# Mutations in a nanobody designed against a putative nickel-responsive regulator

Target, a putative nickel-responsive regulator from Pseudomonadota (possibly one domain of it): MQRMTITLDDDLAAELDAFIERTGALSRSEAIRDLVRTGLANRMDGPEEASCFGVISYAIDQSMRNLASRIPQSRMNRHDQTIASLSVPLDHSTTIDVVVMRGRLGDVSSYAEKLFFERGVLHGNLGLIPVAEDETPHVHHDGEEHPHTHLRVRPAF

Starting design, a 121-residue nanobody (VHH): QVQLVESGGGLVQAGGSLRLSCAASGYTSSIYYMGWFRQAPGKEREGVAAMNLKTGGMLYADSVKGRFTISRDKGKNTVYLQMDSLKPEDTATYYCAASTNKYSFYSLLQWGQGTQVTVSS

The site centred on the end of a target helix carrying Glu113, Lys114, Phe116 and Phe117, together with the following loop and the nearby strand residue Leu126. The starting nanobody met Glu113 with CDR1 and CDR2 and laid CDR3 against the two phenylalanines, while its framework sat near Glu118 and Arg119. Residues are numbered sequentially along each chain, not by an antibody scheme.

All structures and outcomes here were predicted computationally, and none was tested by experiment. In each round a script mutated the baseline, meaning the best design so far, and the variant was compared with it.

## Round 1: Y106K

The binder's Tyr106, in CDR3, lay against target Phe117 and hydrogen-bonded to its backbone. With lysine in its place, predicted affinity increased greatly, and the variant became the baseline.

Lys106 hydrogen-bonded to the target backbone at Phe116, Phe117, Glu118 and Val121, and rested against both phenylalanines. The end of a helix exposes carbonyl oxygens that lack partners, so an ammonium group on a flexible chain probably served as a cap for them.

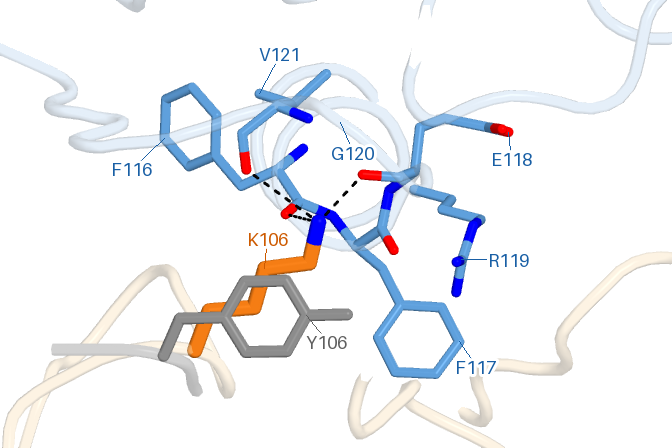
Y106K beside target Phe116 through Val121, with the old side chain in gray, the new one in orange and target residues in blue. In every panel, a dashed line is a polar contact in that particular model; the discussion ignores those that don't recur across predictions.

## Round 2: Y32A+N52Q+L59M+S104R

Of these binder residues, Tyr32 (CDR1) grazed target Arg43, Asn52 (CDR2) hydrogen-bonded to Glu113, Leu59 (CDR2) lay across Glu113, Lys114 and Phe117, and Ser104 (CDR3) touched Phe116. The variant underperformed the baseline by a wide margin in silico and was dropped.

It could not be placed reliably on the target. With all three CDRs altered together, no single mutation could be blamed.

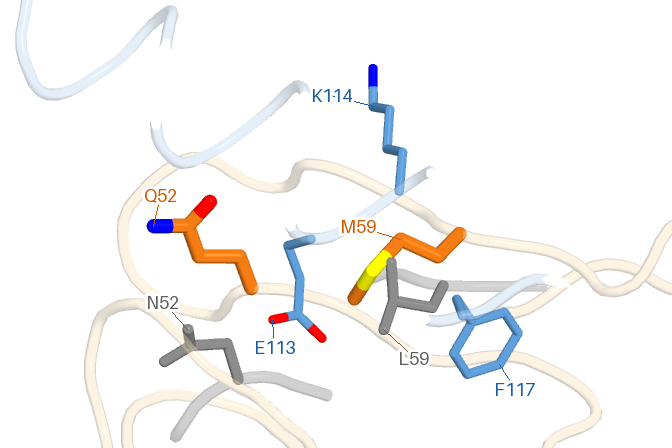
L59M and N52Q, with target Glu113, Lys114 and Phe117.

## Round 3: Y32F

This mutation removed the hydroxyl from the binder's Tyr32, which only brushed target Arg43. Predicted affinity was essentially unchanged, so the baseline kept tyrosine.

Phe32 made the same marginal contact, suggesting that the hydroxyl contributed little.

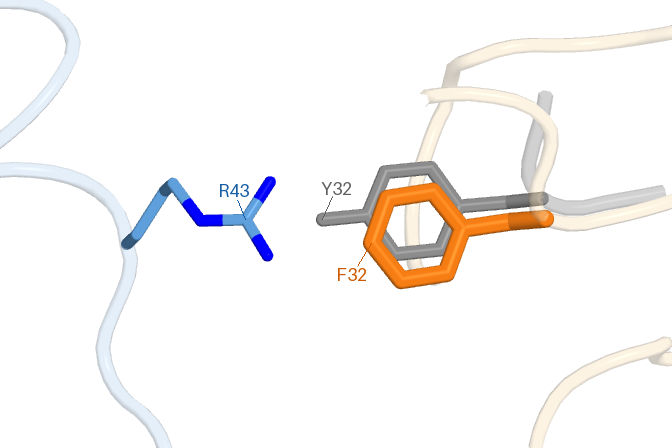
Y32F, with target Arg43.

## Round 4: K106I

Isoleucine replaced the binder's Lys106, which bonded to the target backbone around the helix end and touched Phe116 and Phe117. Predicted affinity decreased sharply, and lysine stayed.

No dependable binding mode emerged. Isoleucine is hydrophobic enough for the phenylalanines, but its side chain cannot donate hydrogen bonds, which supported the view that the backbone bonds were what mattered here.

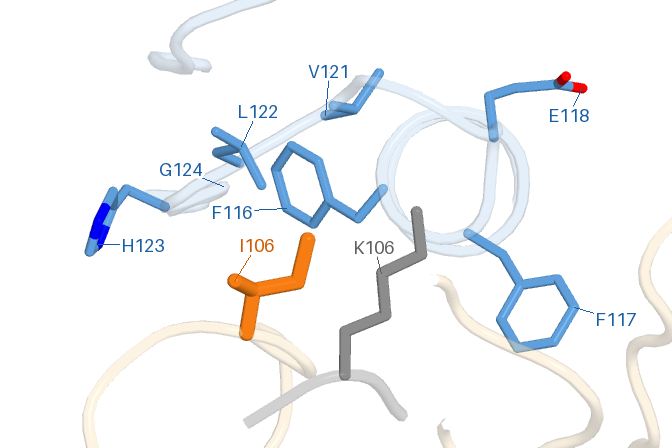
K106I, with target Phe116, Phe117, Glu118 and Val121 through Gly124.

## Round 5: Y33P

The binder's Tyr33, in CDR1, both leaned on target Glu113 and hydrogen-bonded to it. With proline there, the modelled interface deteriorated severely, and the mutation was discarded.

The nanobody's position became uncertain. Proline removes the aromatic ring and hydroxyl and also restricts the backbone, so either lost contact or a distorted CDR1 could have been responsible.

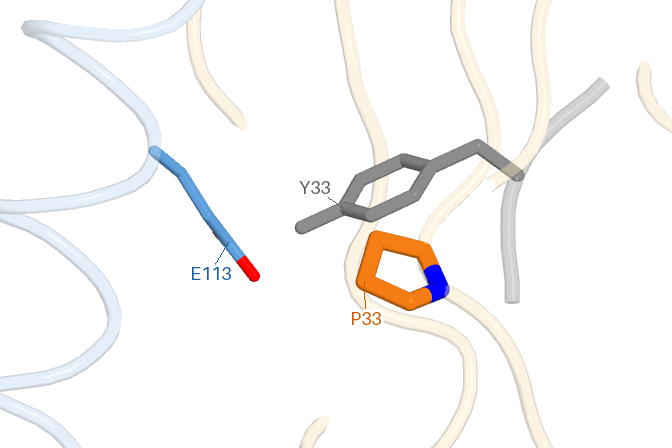
Y33P, with target Glu113.

## Round 6: Y33R

Arginine was tried at the same binder position, where tyrosine's ring and hydroxyl engaged target Glu113. Predicted affinity was far lower, and Tyr33 remained.

Although arginine could in principle pair with the glutamate, no trustworthy complex resulted. Together with the proline result, this suggested that the position needed an aromatic ring more than a complementary charge.

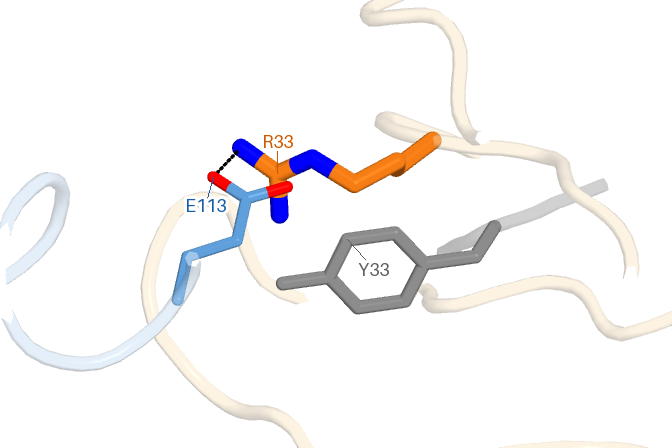
Y33R, with target Glu113.

## Round 7: K54R

The binder's Lys54, in CDR2, had no consistent contact with the target. Changing it to arginine left predicted affinity about level, and the baseline was unaltered.

Arg54 found no regular partner either, as might be expected for a swap that kept the charge and lay outside the contact area.

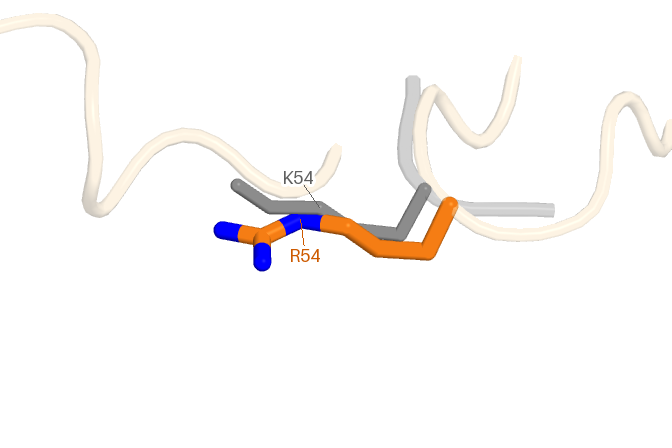
K54R, with no target residue close enough to be drawn.

## Round 8: S104N

Asparagine replaced the binder's Ser104, a small CDR3 residue resting against target Phe116. The modelled interface improved, and this design became the baseline.

Asn104 kept the Phe116 contact and added a hydrogen bond to the backbone of target Gly124, although binder Tyr103 and Lys106 no longer lay against Phe116. The longer, neutral amide probably reached a backbone group that serine could not.

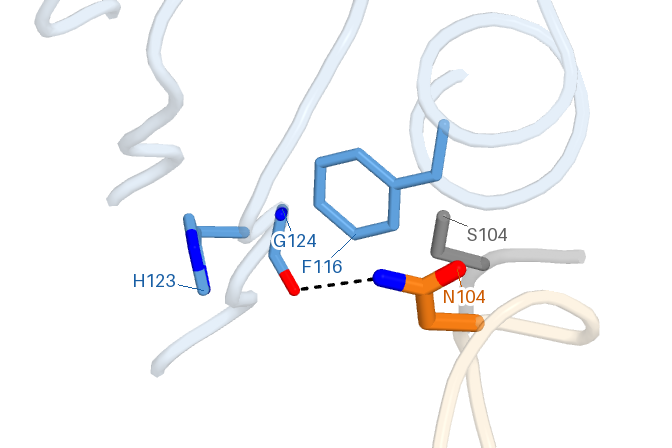
S104N, with target Phe116, His123 and Gly124.

## Round 9: Y103M

In this baseline, the binder's Tyr103 (CDR3) sat against target Ser109 and the strand residues Leu126 and Leu128. The methionine variant underperformed in silico and was not kept.

Met103 touched Ser109 and Leu126 and reached target Met44, but lost Leu128. A slim, flexible chain probably covered this largely hydrophobic patch less well than a broad ring.

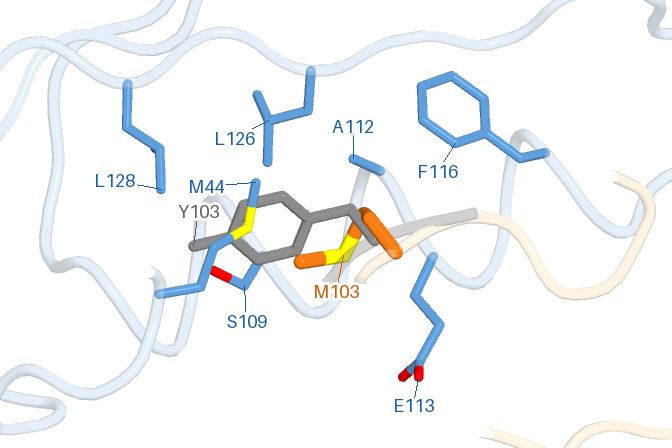
Y103M, with target Met44, Ser109, Ala112, Glu113, Phe116, Leu126 and Leu128.

## Round 10: S29L+Y32F+Y33W+G57R

In the binder, Ser29 (CDR1) and Gly57 (CDR2) had no lasting target contacts, Tyr32 skimmed Arg43, and Tyr33 lay against Glu113 with a hydrogen bond. Predicted affinity was higher for the combination, and all four mutations entered the baseline.

Arg57 formed salt bridges with target Glu48 and Glu113, hydrogen-bonded to Ser109 and touched Ser110. Phe32 settled against Asn42, Arg43 and Met44. Trp33 stayed on Glu113 without the hydrogen bond, and Leu29 made no consistent contact. Elsewhere, binder Lys54 and Thr55 gained contact with Met44, Lys102 traded a backbone bond at Met44 for one at Ala41, and Asn52 lost its bond to Glu113.

An arginine between two acidic residues was a plausible contributor, as was the closer fit to the Met44 region. None of the mutations could be credited individually: only Y32F had been tried alone, with little effect on an earlier baseline.

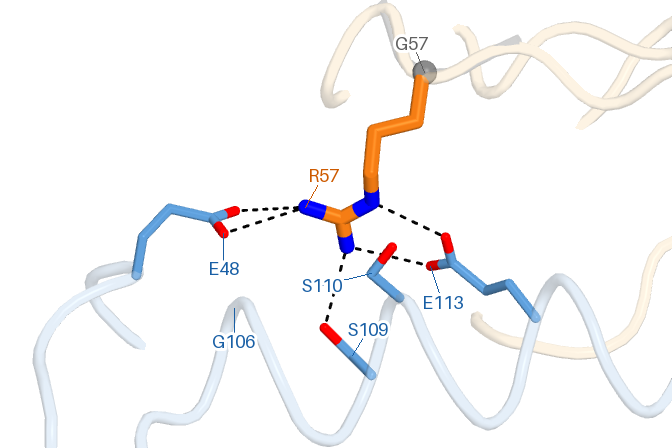
G57R, with the old binder laid onto the new pose beside target Glu48, Gly106, Ser109, Ser110 and Glu113.

## Round 11: Y103Q

The binder's Tyr103 now touched target Met44, Ser109, Glu113, Leu126 and Leu128, and hydrogen-bonded to Asp45. Glutamine decreased predicted affinity, so tyrosine was retained.

Gln103 held only Leu126. Binder Leu29 gained a backbone hydrogen bond to Arg43, but Phe32 lost Asn42 and Met44, and Lys54 also lost Met44. As with methionine, a narrower side chain seemed unable to span the space between the target's helix, strand and loop.

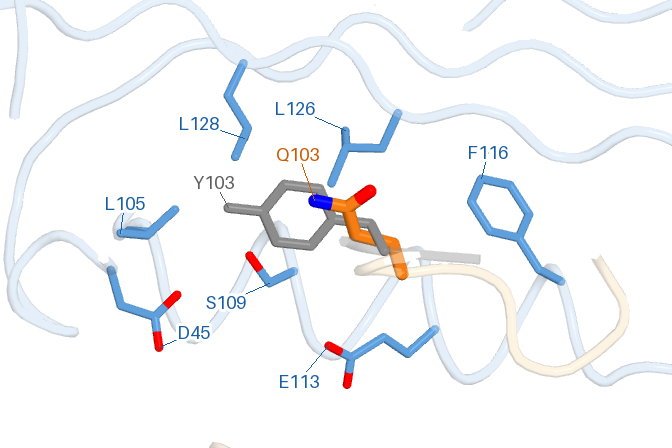
Y103Q, with target Asp45, Leu105, Ser109, Glu113, Phe116, Leu126 and Leu128.

## Round 12: L59T

Threonine replaced the binder's Leu59, which stretched across target Glu113, Lys114 and Phe117. The modelled interface deteriorated, and the baseline stood.

Thr59 reached only Phe117, which binder Ala50 now touched too. Binder Phe32 and Thr55 lost Met44, and Lys102 lost its bond to Ala41. The shorter, more polar residue probably left part of the helix face uncovered.

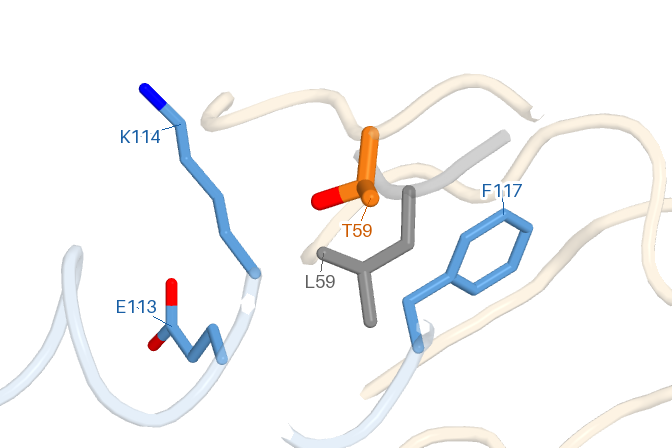
L59T, with target Glu113, Lys114 and Phe117.

## Round 13: N104T

The binder's Asn104, which touched target Phe116 and bonded to the Gly124 backbone, was changed to threonine. Predicted affinity was lower, and asparagine stayed.

Thr104 kept Phe116, as did binder Tyr103 once more, but the Gly124 bond disappeared. Binder Phe32 and Thr55 also lost Met44, and Arg57 lost its bond to Ser109. Like serine, threonine appeared too short to reach Gly124.

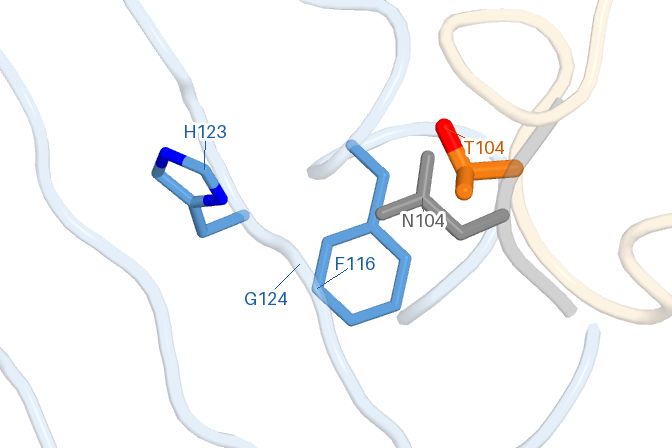
N104T, with target Phe116, His123 and Gly124.

## Round 14: F105L

The binder's Phe105, in CDR3, lay against target Phe117. A leucine there underperformed in silico and was set aside.

Leu105 still touched Phe117, while binder Thr55 and Tyr103 lost Met44. The local contacts did not clearly explain the result, though two aromatic rings may have fitted together better.

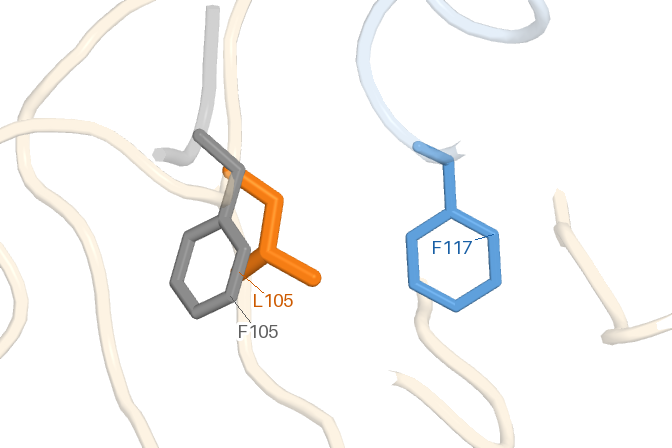
F105L, with target Phe117.

## Round 15: N104E

Glutamate took the place of the binder's Asn104, the partner of target Phe116 and the Gly124 backbone. Predicted affinity decreased, and the mutation was not carried forward.

Glu104 touched both residues and still hydrogen-bonded to Gly124, so that bond alone was not enough. Binder Tyr103 regained Phe116, but Phe32 lost Asn42 and Met44, and Lys54 lost Met44. Extra length, or the cost of burying a charge beside a phenylalanine, may have outweighed the bond.

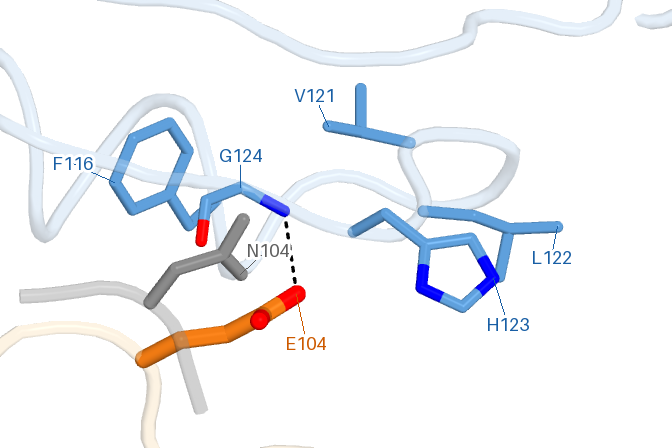
N104E, with target Phe116 and Val121 through Gly124.

## Round 16: F105Q

This mutation put a polar amide in place of the binder's Phe105 ring, which rested on target Phe117. The variant's predicted affinity was lower, leaving the baseline as it was.

Gln105 kept Phe117 and hydrogen-bonded to the Glu113 backbone. Binder Ala50 gained Phe117 and Arg57 bonded to the Gly106 backbone, while Thr55 lost Met44. The added bonds evidently did not compensate, which, alongside leucine, pointed to a preference for the aromatic ring.

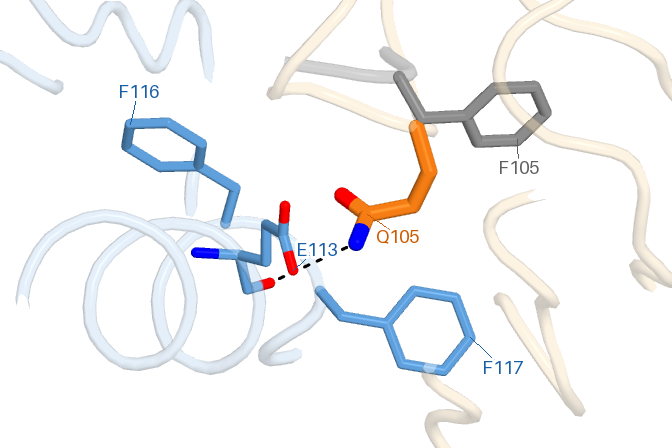
F105Q, with target Glu113, Phe116 and Phe117.

## Round 17: Y27W+R57F+L59F+N104E

The binder's Tyr27 (CDR1) lightly touched target Glu15 and Phe19, and Arg57 engaged Glu48, Ser109, Ser110 and Glu113. Leu59 covered Glu113, Lys114 and Phe117, while Asn104 met Phe116 and Gly124. Mutating them together made the modelled interface deteriorate drastically, and the set was rejected.

No credible placement was found. N104E had already been unfavorable alone, and phenylalanine could not form Arg57's salt bridges, but the share of each mutation remained unknown.

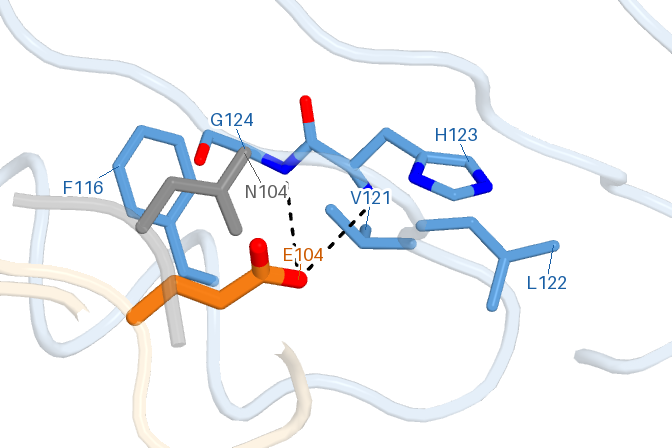
N104E, with target Phe116 and Val121 through Gly124.

## Round 18: L59W

Tryptophan replaced the binder's Leu59 against target Glu113, Lys114 and Phe117. The variant underperformed the baseline in silico, so leucine was kept.

Trp59 retained those contacts, added Ser110 and hydrogen-bonded to Glu113. Binder Ala50 gained Phe117, and Thr55 lost Met44. More contact did not give a better prediction, perhaps because the bulky ring shifted CDR2. With threonine also unfavorable, leucine seemed the best size of the three.

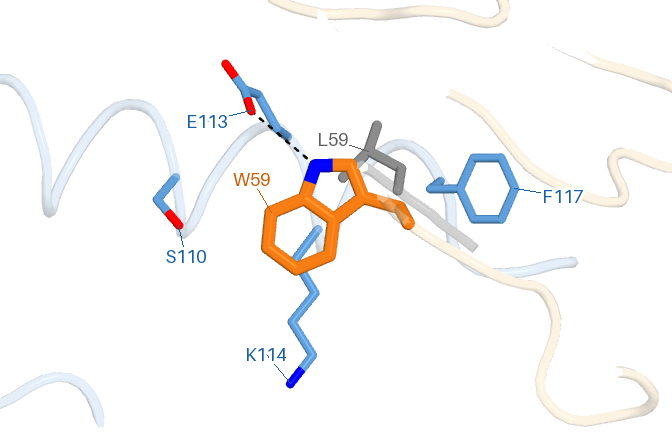
L59W, with target Ser110, Glu113, Lys114 and Phe117.

## Final design: S29L+Y32F+Y33W+G57R+S104N+Y106K

The best design was the baseline set in round 10, which also carried the mutations from rounds 1 and 8. Its predicted affinity was far higher than that of the starting nanobody, and its interface was modelled with confidence.

Final sequence: QVQLVESGGGLVQAGGSLRLSCAASGYTLSIFWMGWFRQAPGKEREGVAAMNLKTGRMLYADSVKGRFTISRDKGKNTVYLQMDSLKPEDTATYYCAASTNKYNFKSLLQWGQGTQVTVSS

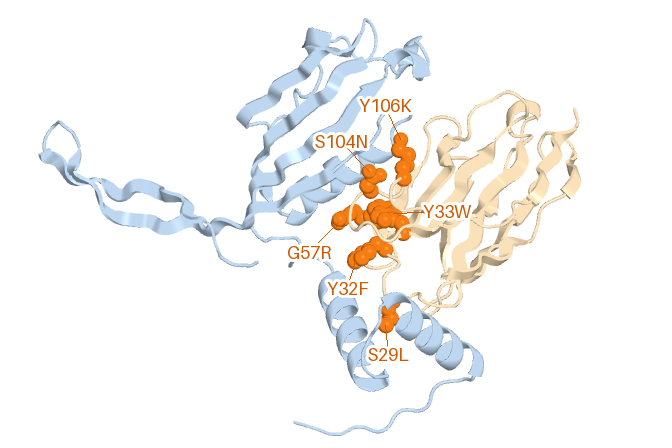
The whole final complex, with the target in pale blue, the binder in pale orange and the side chains that differ from the start as orange spheres.

## What the predictions favored against this target

In CDR3, the predictions most clearly favored lysine at binder position 106, bonding to the target backbone at Phe116, Glu118 and Val121. They also preferred tyrosine at 103 over the Leu126 and Leu128 patch, a compact neutral amide at 104 to reach Gly124, and phenylalanine at 105 against Phe117.

Along the target helix, they favored an aromatic residue at binder position 33 against Glu113, and a medium-sized hydrophobic one, leucine, at 59. The best design also placed Arg57 between target Glu48 and Glu113, and met the Ala41 to Asp45 stretch with Phe32, Lys54, Thr55, Lys102 and Tyr103. The separate worth of Arg57 was not established, and the possible repulsion between binder Asp62 and target Glu118 was never tested.

The predictions argued against isoleucine at 106, losing the rings at 33, 103 or 105, short or acidic residues at 104, and much smaller or larger ones at 59. Extra hydrogen bonds did not by themselves raise predicted affinity, and the later single mutations that lowered it all cost some contact with target Met44, so changes were best judged across the whole interface.